Nanobody design against a universal stress protein from Hyphomicrobiales

Target sequence: MAGGKRLLCCVNGSAHAVRAVELACRLGPALGLGLTFLVVNHLRSASGFPPIRALQPEEAKEILDTAVRYARTHGIHDVGAEALEAADVAACVLDYARTRDIEHIVVGTGNPPFIGRLLIGSVSEAIVSGAHCPVTVAR

Starting nanobody, numbered sequentially along the chain rather than by an antibody scheme: QVQLQESGGGLVQPGGSLRLSCAASGDVSSILLVGWYRQSPGKQRELVATIGAFGYTFHVYSVKGRFTISRENAKNAWYLQMNSLKPEDTGVYYCHADLEDGSDSWGQGTQVTVSS

Predicted starting complex, target first:
């Protein structure tokens, strides 16, 4: 319990988040790490209006519940989930990882399949560039 | 190299059901991820659902509870069961596969039309 560190898996509604979840569930046990699934609901500002969420709160909950259920059916019992809201998604992930002593981050590529397979989306790229720990980009 | 062929599209009334099939041939053991995408007239192609090589599934919120992606390993086939269809589900549905070597493949598409 004490001294155990965690693998953070960032999930969203993209196709490659599926691979991130699958890989996190294989990598975490191999590294002796517990899992945390994180959704950061992007808040977009409009002048003179309240921020707009990219996801409904129920949608974010469903994404996390599905990932947690998957982990548990694969024998991973040390699993947690967190939903956060932020205007800067990458910064939020990086701040969360630093404050919770995350040892490894798993993200998807963040791009739709129409974009080149070797390209990384801006959020995933920012996480890779700013992380204090190893990052696996799942595809 | 993987070739994908969709089938099962058609015309259906609101509230109806269809099952789309995606048959894969070629180097099918290299498939990491299969997804269904749809394209409505005048819109960009959008994700509907995905299933990973190890069985994790994701469905976009607008189809959650109505559509179910699945795989039949013995047939190298993937399915999209579509229930409670709505006019806004109308579009061309495409199967997509991501491969181990970083390449990908698209099917030709199958038309789904939901009209009263």
């Amino acid at each position: 319990m004490a001294g155990g560190k965690r693998l953070l898996c960032c999930v969203n509604g993209s196709a490659h988040a599926v691979r991130a979840v699958e890989l996190a569930c294989r990598l975490g046990p191999a590294l002796g790490l517990g899992l945390t699934f994180l959704v950061v609901n992007h808040l977009r500002s409009a002048s003179g209006f309240p921020p707009i969420r990219a996801l409904q709160p129920e949608e974010a909950k469903e994404i996390l519940d599905t990932a947690v259920r998957y982990a548990r059916t694969h024998g991973i019992h040390d699993v947690g989930a967190e939903a956060l809201e932020a205007a800067d998604v990458a910064a939020c992930v990086l701040d969360y990882a630093r404050t919770r002593d995350i040892e490894h981050i798993v993200v998807g590529t963040g791009n739709p399949p129409f974009i080149g397979r070797l390209l990384i989306g801006s959020v995933s790229e920012a996480i890779v560039s700013g992380a204090h720990c190893p990052v696996t980009v799942a595809r | 190299q993987v070739q994908l062929q969709e089938s099962g599209g058609g015309l259906v009334q609101p509230g109806g059901s269809l099952r789309l099939s995606c048959a894969a041939s070629g180097d099918v053991s290299s498939i990491l991820l299969v997804g269904w995408y749809r394209q409505s007239p005048g819109k960009q192609r959008e994700l509907v659902a995905t299933i990973g090589a190890f069985g994790y599934t994701f469905h976009v919120y607008s189809v959650k509870g109505r559509f179910t992606i699945s795989r039949e390993n013995a047939k190298n086939a993937w399915y999209l069961q579509m229930n409670s269809l709505k006019p806004e589900d109308t579009g061309v549905y495409y199967c997509h596969a991501d491969l181990e070597d970083g390449s990908d493949s698209w099917g030709q598409g199958t038309q789904v039309t939901v009209s009263s």

All structures and binding outcomes here were computed; none was measured.

Candidate 1. With F54R and L99F together, the binder was predicted to bind far less strongly than the starting design. Its Phe54, in CDR2, had rested against target Glu22 and Arg26, while Leu99 in CDR3 only grazed target Arg139. No reliable complex emerged. An arginine beside target Arg26 might be repelled, but the two replacements could not be separated.

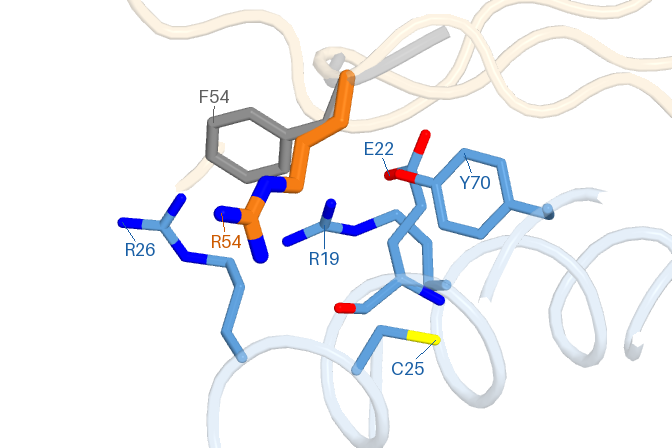
F54R overlaid on the earlier pose near target Glu22, Arg26 and Tyr70, with the old side chain gray, the new one orange and target residues blue. These views use one predicted model apiece and draw its polar contacts as dashes; the discussion ignores those that don't recur across predictions.

Candidate 2. For F54S, the computed consequence was a gain, making this the best design so far. Serine kept the backbone hydrogen bond and packing with target Glu22 but gave up phenylalanine's contacts with target Arg26 and Tyr70. A polar residue may suit this charged patch better than an aromatic ring.

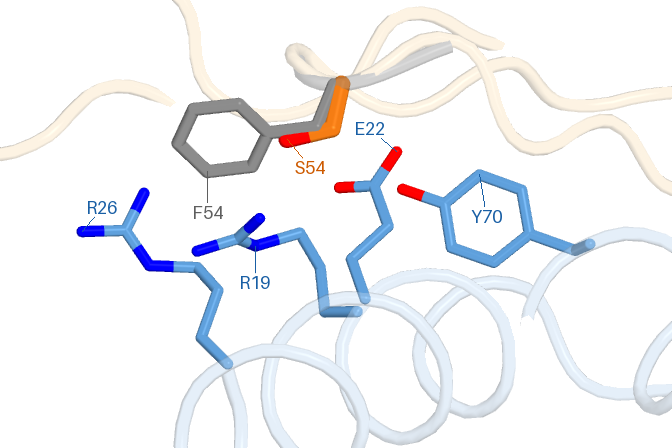
F54S with target Glu22, Arg26 and Tyr70.

Candidate 3. The model suggested that Y56F left affinity far lower than in the best design so far. Both rings at this CDR2 position lay against target Val18, Val21, Glu22, Thr66, Ala67 and Tyr70, with the same backbone bond to Glu22. The missing hydroxyl presumably mattered, though these contacts did not show why.

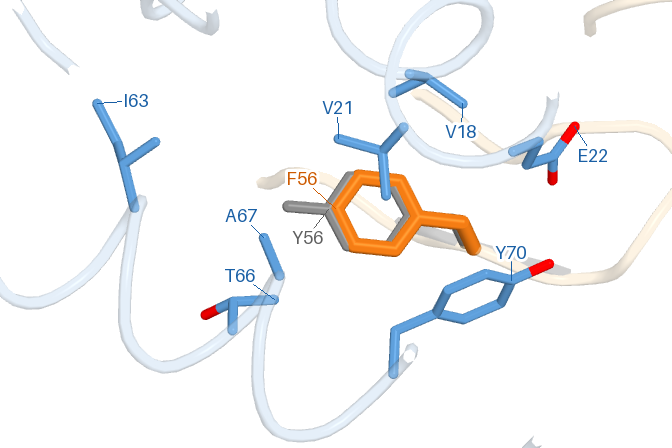
Y56F among target Val18, Val21, Glu22, Thr66, Ala67 and Tyr70.

Candidate 4. The L33D form was predicted to perform far worse than the best design so far. In CDR1, Leu33 had covered target Ala15, Val18 and Arg19; aspartate made only a salt bridge to Arg19. Other contacts shifted, with binder Asp98 also pairing with Arg19 and losing its hydrogen bond to target His16. The new charge pairs apparently could not make up for the lost nonpolar packing.

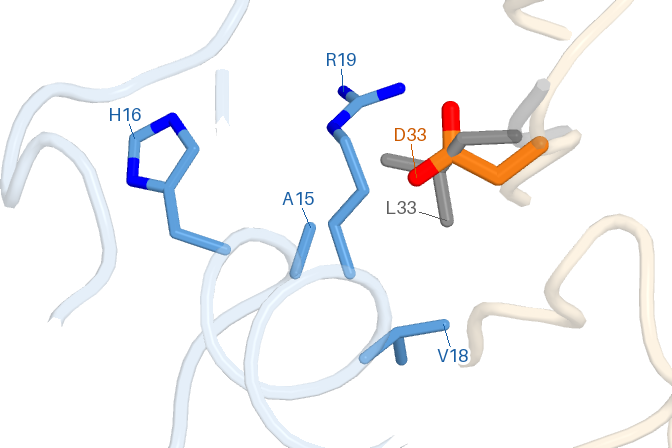
L33D beside target Ala15, His16, Val18 and Arg19.

Candidate 5. Y56N with E100R sharply weakened predicted binding and gave no dependable pose. Asparagine removed the ring that had spanned two target helices, whereas the binder's Glu100, in CDR3, had only brushed target Arg139. Losing the ring seemed the likelier cause, although neither replacement was tested alone.

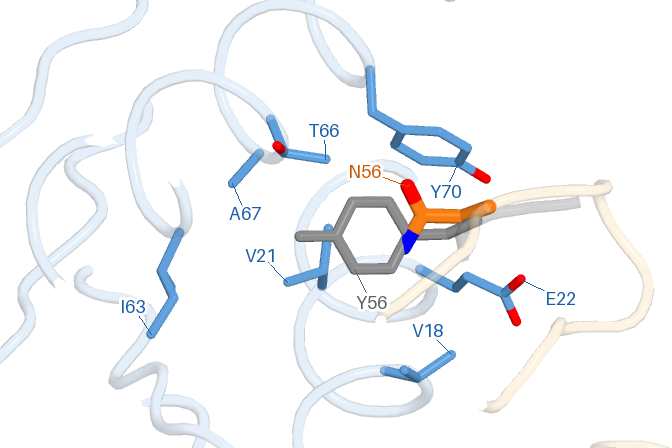
Y56N superimposed on the earlier pose near target Val18, Val21, Ala67 and Tyr70.

Candidate 6. A53D was evaluated next, and the prediction was favorable, so it joined Ser54 in the best design so far. Like alanine, aspartate at this CDR2 position made a backbone hydrogen bond to target Glu22, and binder Ser54 now hydrogen-bonded to target Arg26. Negative charge near the target's arginines may have helped, though Asp53 showed no salt bridge.

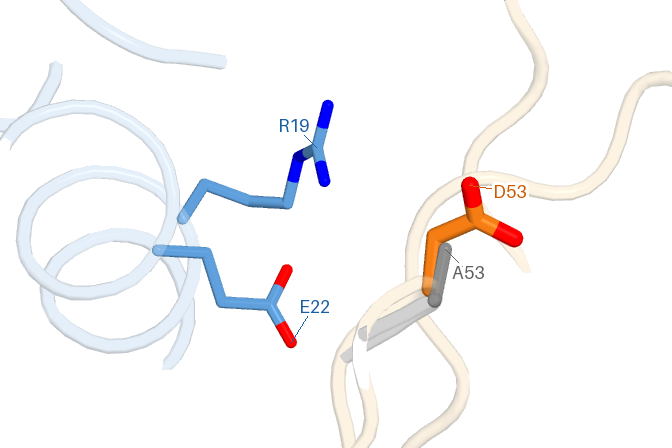
A53D near target Arg19 and Glu22.

Candidate 7. Given D53T and S54T, the binder was expected to bind much less strongly. Thr54 made hydrogen bonds to target Glu22 and Tyr70 but lacked serine's bond to Arg26, and binder Gly55 and Tyr56 lost their backbone bonds to Glu22. Two branched side chains may have distorted the loop, and the charge at position 53 was also gone.

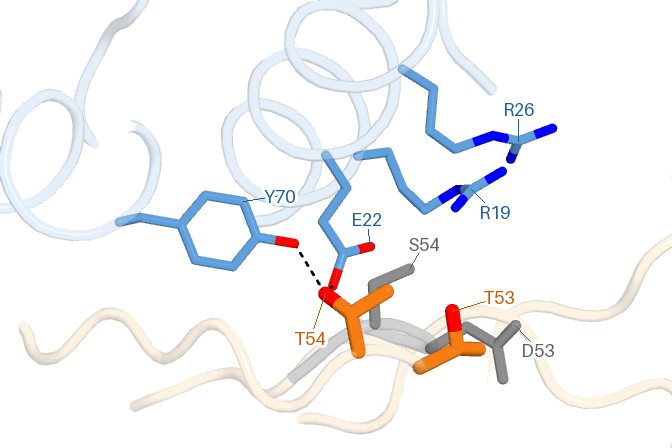
D53T and S54T with target Arg19, Glu22, Arg26 and Tyr70.

Candidate 8. For D53N, the modelled result was a large loss. The backbone bond to target Glu22 survived, but binder Ser54 no longer bonded to target Arg26. Because asparagine is nearly the same shape as aspartate, this supported the inference that charge was what position 53 contributed.

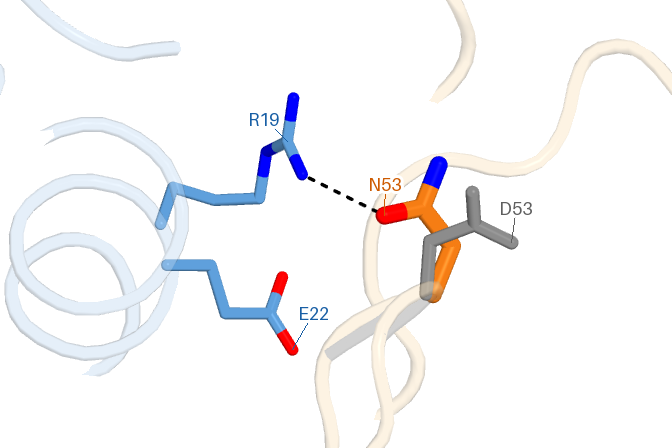
D53N next to target Arg19 and Glu22.

Candidate 9. According to the model, G52R left affinity far lower than before. The binder's Gly52, in CDR2, had made only glancing contact with target Val18 and Glu22, and with arginine no trustworthy complex was found. There may be no room for a side chain so close to the helix.

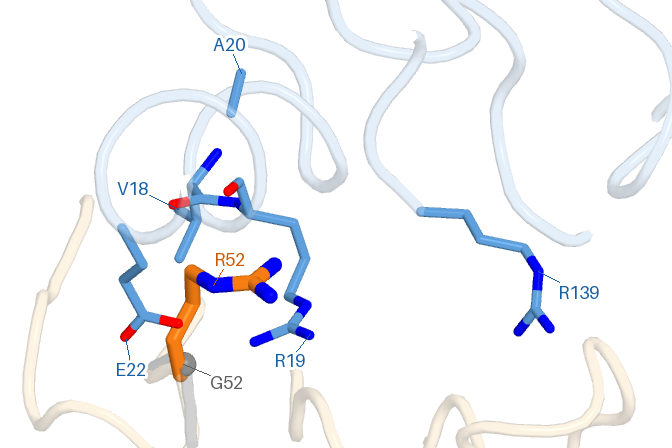
G52R laid onto the earlier pose near target Val18, Arg19 and Glu22.

Candidate 10. The F58N form performed worse in the prediction than the best design so far. Phe58, in CDR2, had leaned on target Gly13 and Ile63; asparagine offered only a hydrogen bond to the Gly13 backbone. That bond was probably a poor exchange for nonpolar contact with isoleucine.

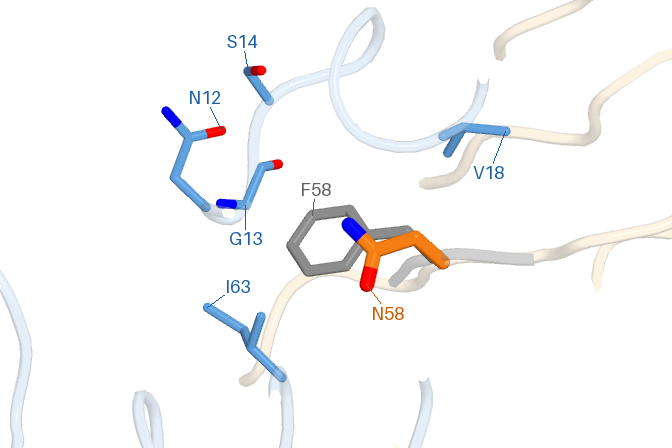
F58N beside target Gly13 and Ile63.

Candidate 11. S54G with Y56F weakened computed binding. Gly54 made backbone bonds to target Glu22 and Tyr70 but lost serine's packing on Glu22 and its bond to Arg26, while Phe56 kept the tyrosine's contacts. The drop was milder than for Y56F alone, but the comparison was now against a design with Asp53, so glycine's role remained uncertain.

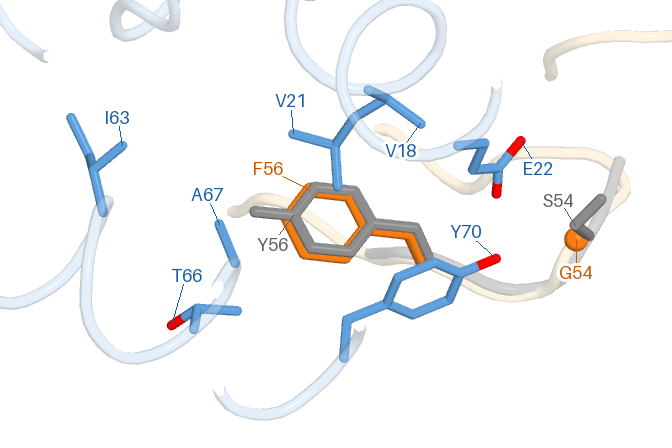
S54G and Y56F with target Val18, Val21, Glu22, Ala67 and Tyr70.

Candidate 12. T50A and S54E were evaluated together, and the model's call was favorable. Both were carried forward with Asp53 as the best design so far. Ala50, in CDR2, touched target Ala15 as threonine had. Glu54 replaced serine's hydrogen bond to target Arg26 with a salt bridge and packing, though it also came close to the like charge of target Glu22. The bridge was a plausible source of the gain, but neither replacement was isolated.

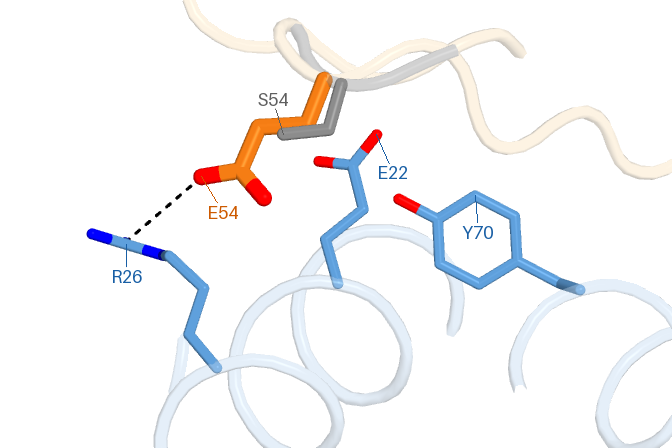
S54E with target Glu22, Arg26 and Tyr70.

Candidate 13. With D104Y, the binder was predicted to bind about as strongly, and the replacement was not kept. Asp104, in CDR3, had formed a salt bridge with target Arg117. Tyrosine instead lay along target Phe114, Ile115 and Gly116 and hydrogen-bonded to the Phe114 backbone. The two ways of holding this loop seemed roughly equivalent.

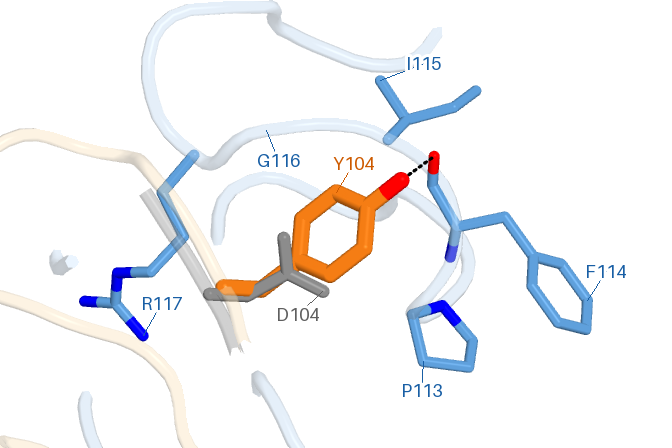
D104Y along the target loop from Pro113 to Arg117.

Candidate 14. For G52N with G55M, the computed consequence was a large loss, with no credible pose. The binder's Gly52 had sat close to target Val18 and Glu22, and its Gly55 had made a backbone bond to Glu22. Side chains could have crowded the helix or strained the CDR2 turn at either position.

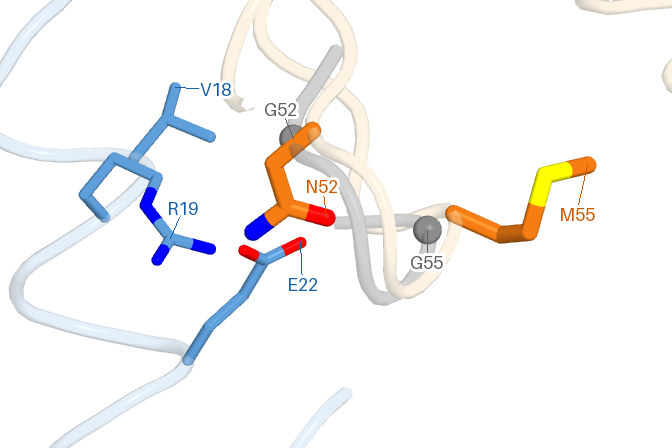
G52N and G55M overlaid on the earlier pose near target Val18, Arg19 and Glu22.

Candidate 15. The model suggested that L33Y lowered affinity. Tyrosine kept leucine's packing on target Ala15 and Arg19 and made hydrogen bonds to target His16 and Arg117. However, it lost contact with target Val18, and binder Asp98 lost its own bond to His16. As with aspartate here, new polar contacts did not appear to replace leucine's fit.

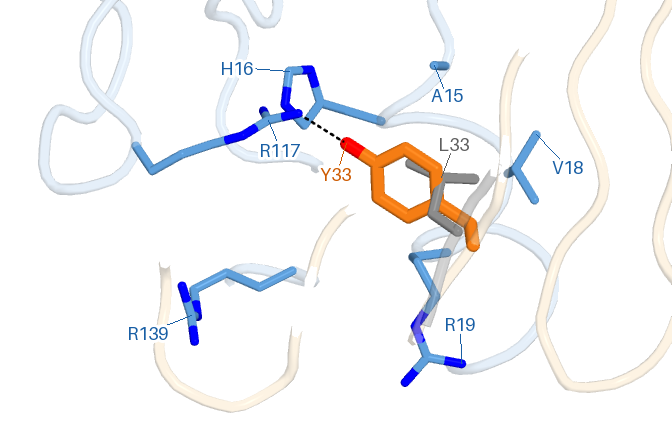
L33Y among target Ala15, His16, Val18, Arg19 and Arg117.

Candidate 16. The E54P form was expected to perform far worse than the best design so far. Proline still touched target Glu22 but lost both the backbone bond to it and the salt bridge to target Arg26. Having no backbone NH, proline cannot donate that hydrogen bond. A new backbone bond from binder Asp53 to target Arg19 evidently did not compensate.

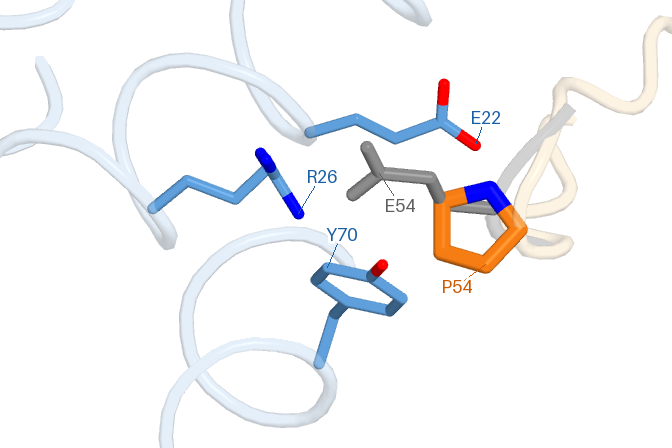
E54P near target Glu22, Arg26 and Tyr70.

Candidate 17. G52P greatly weakened predicted binding. Where glycine had just skimmed target Val18 and Glu22, proline gave no convincing complex. Every candidate that replaced the binder's Gly52 behaved this way, suggesting a need for glycine's small size or backbone freedom.

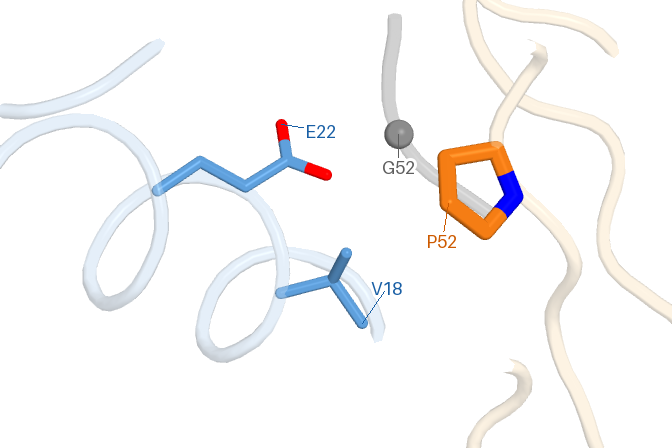
G52P superimposed on the earlier pose beside target Val18 and Glu22.

Candidate 18. L33I and D104G were evaluated together, and the prediction was unfavorable. Ile33 kept leucine's contacts with target Ala15, His16 and Arg19 but not Val18. Gly104 gave up the salt bridge to target Arg117 and, unlike tyrosine, made no lasting contact in exchange. Either loss could have contributed.

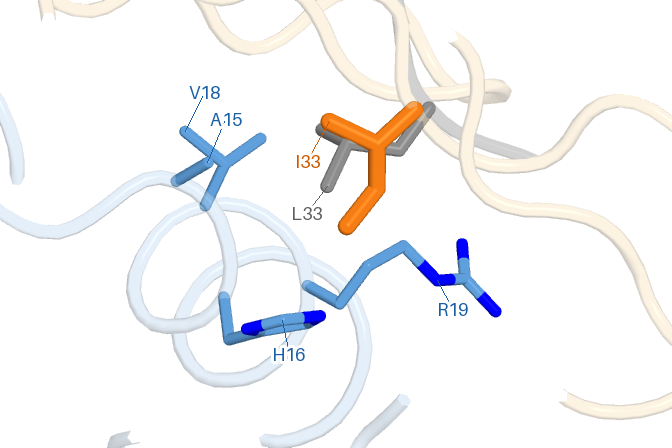
L33I beside target Ala15, His16, Val18 and Arg19.

The best design overall was candidate 12, which differed from the start by T50A, A53D and F54E. It was predicted to bind far better than the starting nanobody, with a confidently modelled interface.

Final sequence: QVQLQESGGGLVQPGGSLRLSCAASGDVSSILLVGWYRQSPGKQRELVAAIGDEGYTFHVYSVKGRFTISRENAKNAWYLQMNSLKPEDTGVYYCHADLEDGSDSWGQGTQVTVSS

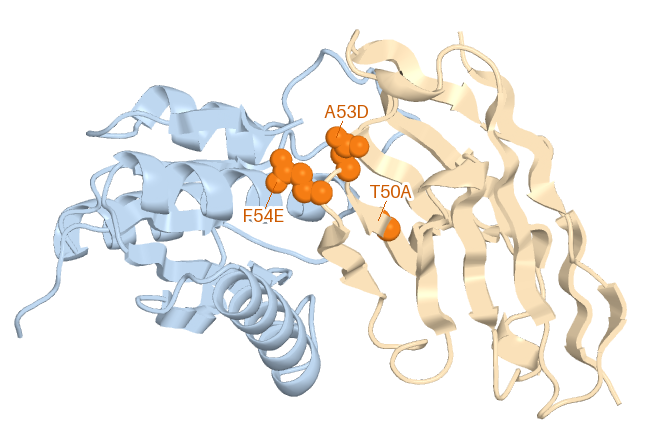
The final complex, with the target pale blue, the binder pale orange and the side chains that differ from the start as orange spheres.

Against this target, the predictions favored a CDR2 loop that holds target Glu22 through backbone hydrogen bonds from binder positions 53 to 56. They preferred glycine at 52 and aspartate at 53, with serine doing well at 54 and glutamate, which reached target Arg26, doing better still in combination with Ala50. Nonpolar packing was best supplied by binder Leu33 against target Ala15, Val18 and Arg19, by Phe58 against target Ile63, and by Tyr56 between the helices. In the final model, Tyr56 also hydrogen-bonded to the backbone of target Ala67, a possible reason phenylalanine fell short. Binder position 104 accepted either aspartate or tyrosine against the target's Pro113 to Arg117 loop.

The predictions argued against replacing binder Gly52, removing the charge at 53, placing proline at 54, dropping the hydroxyl at 56, or trading the packing at 33 and 58 for polar contacts.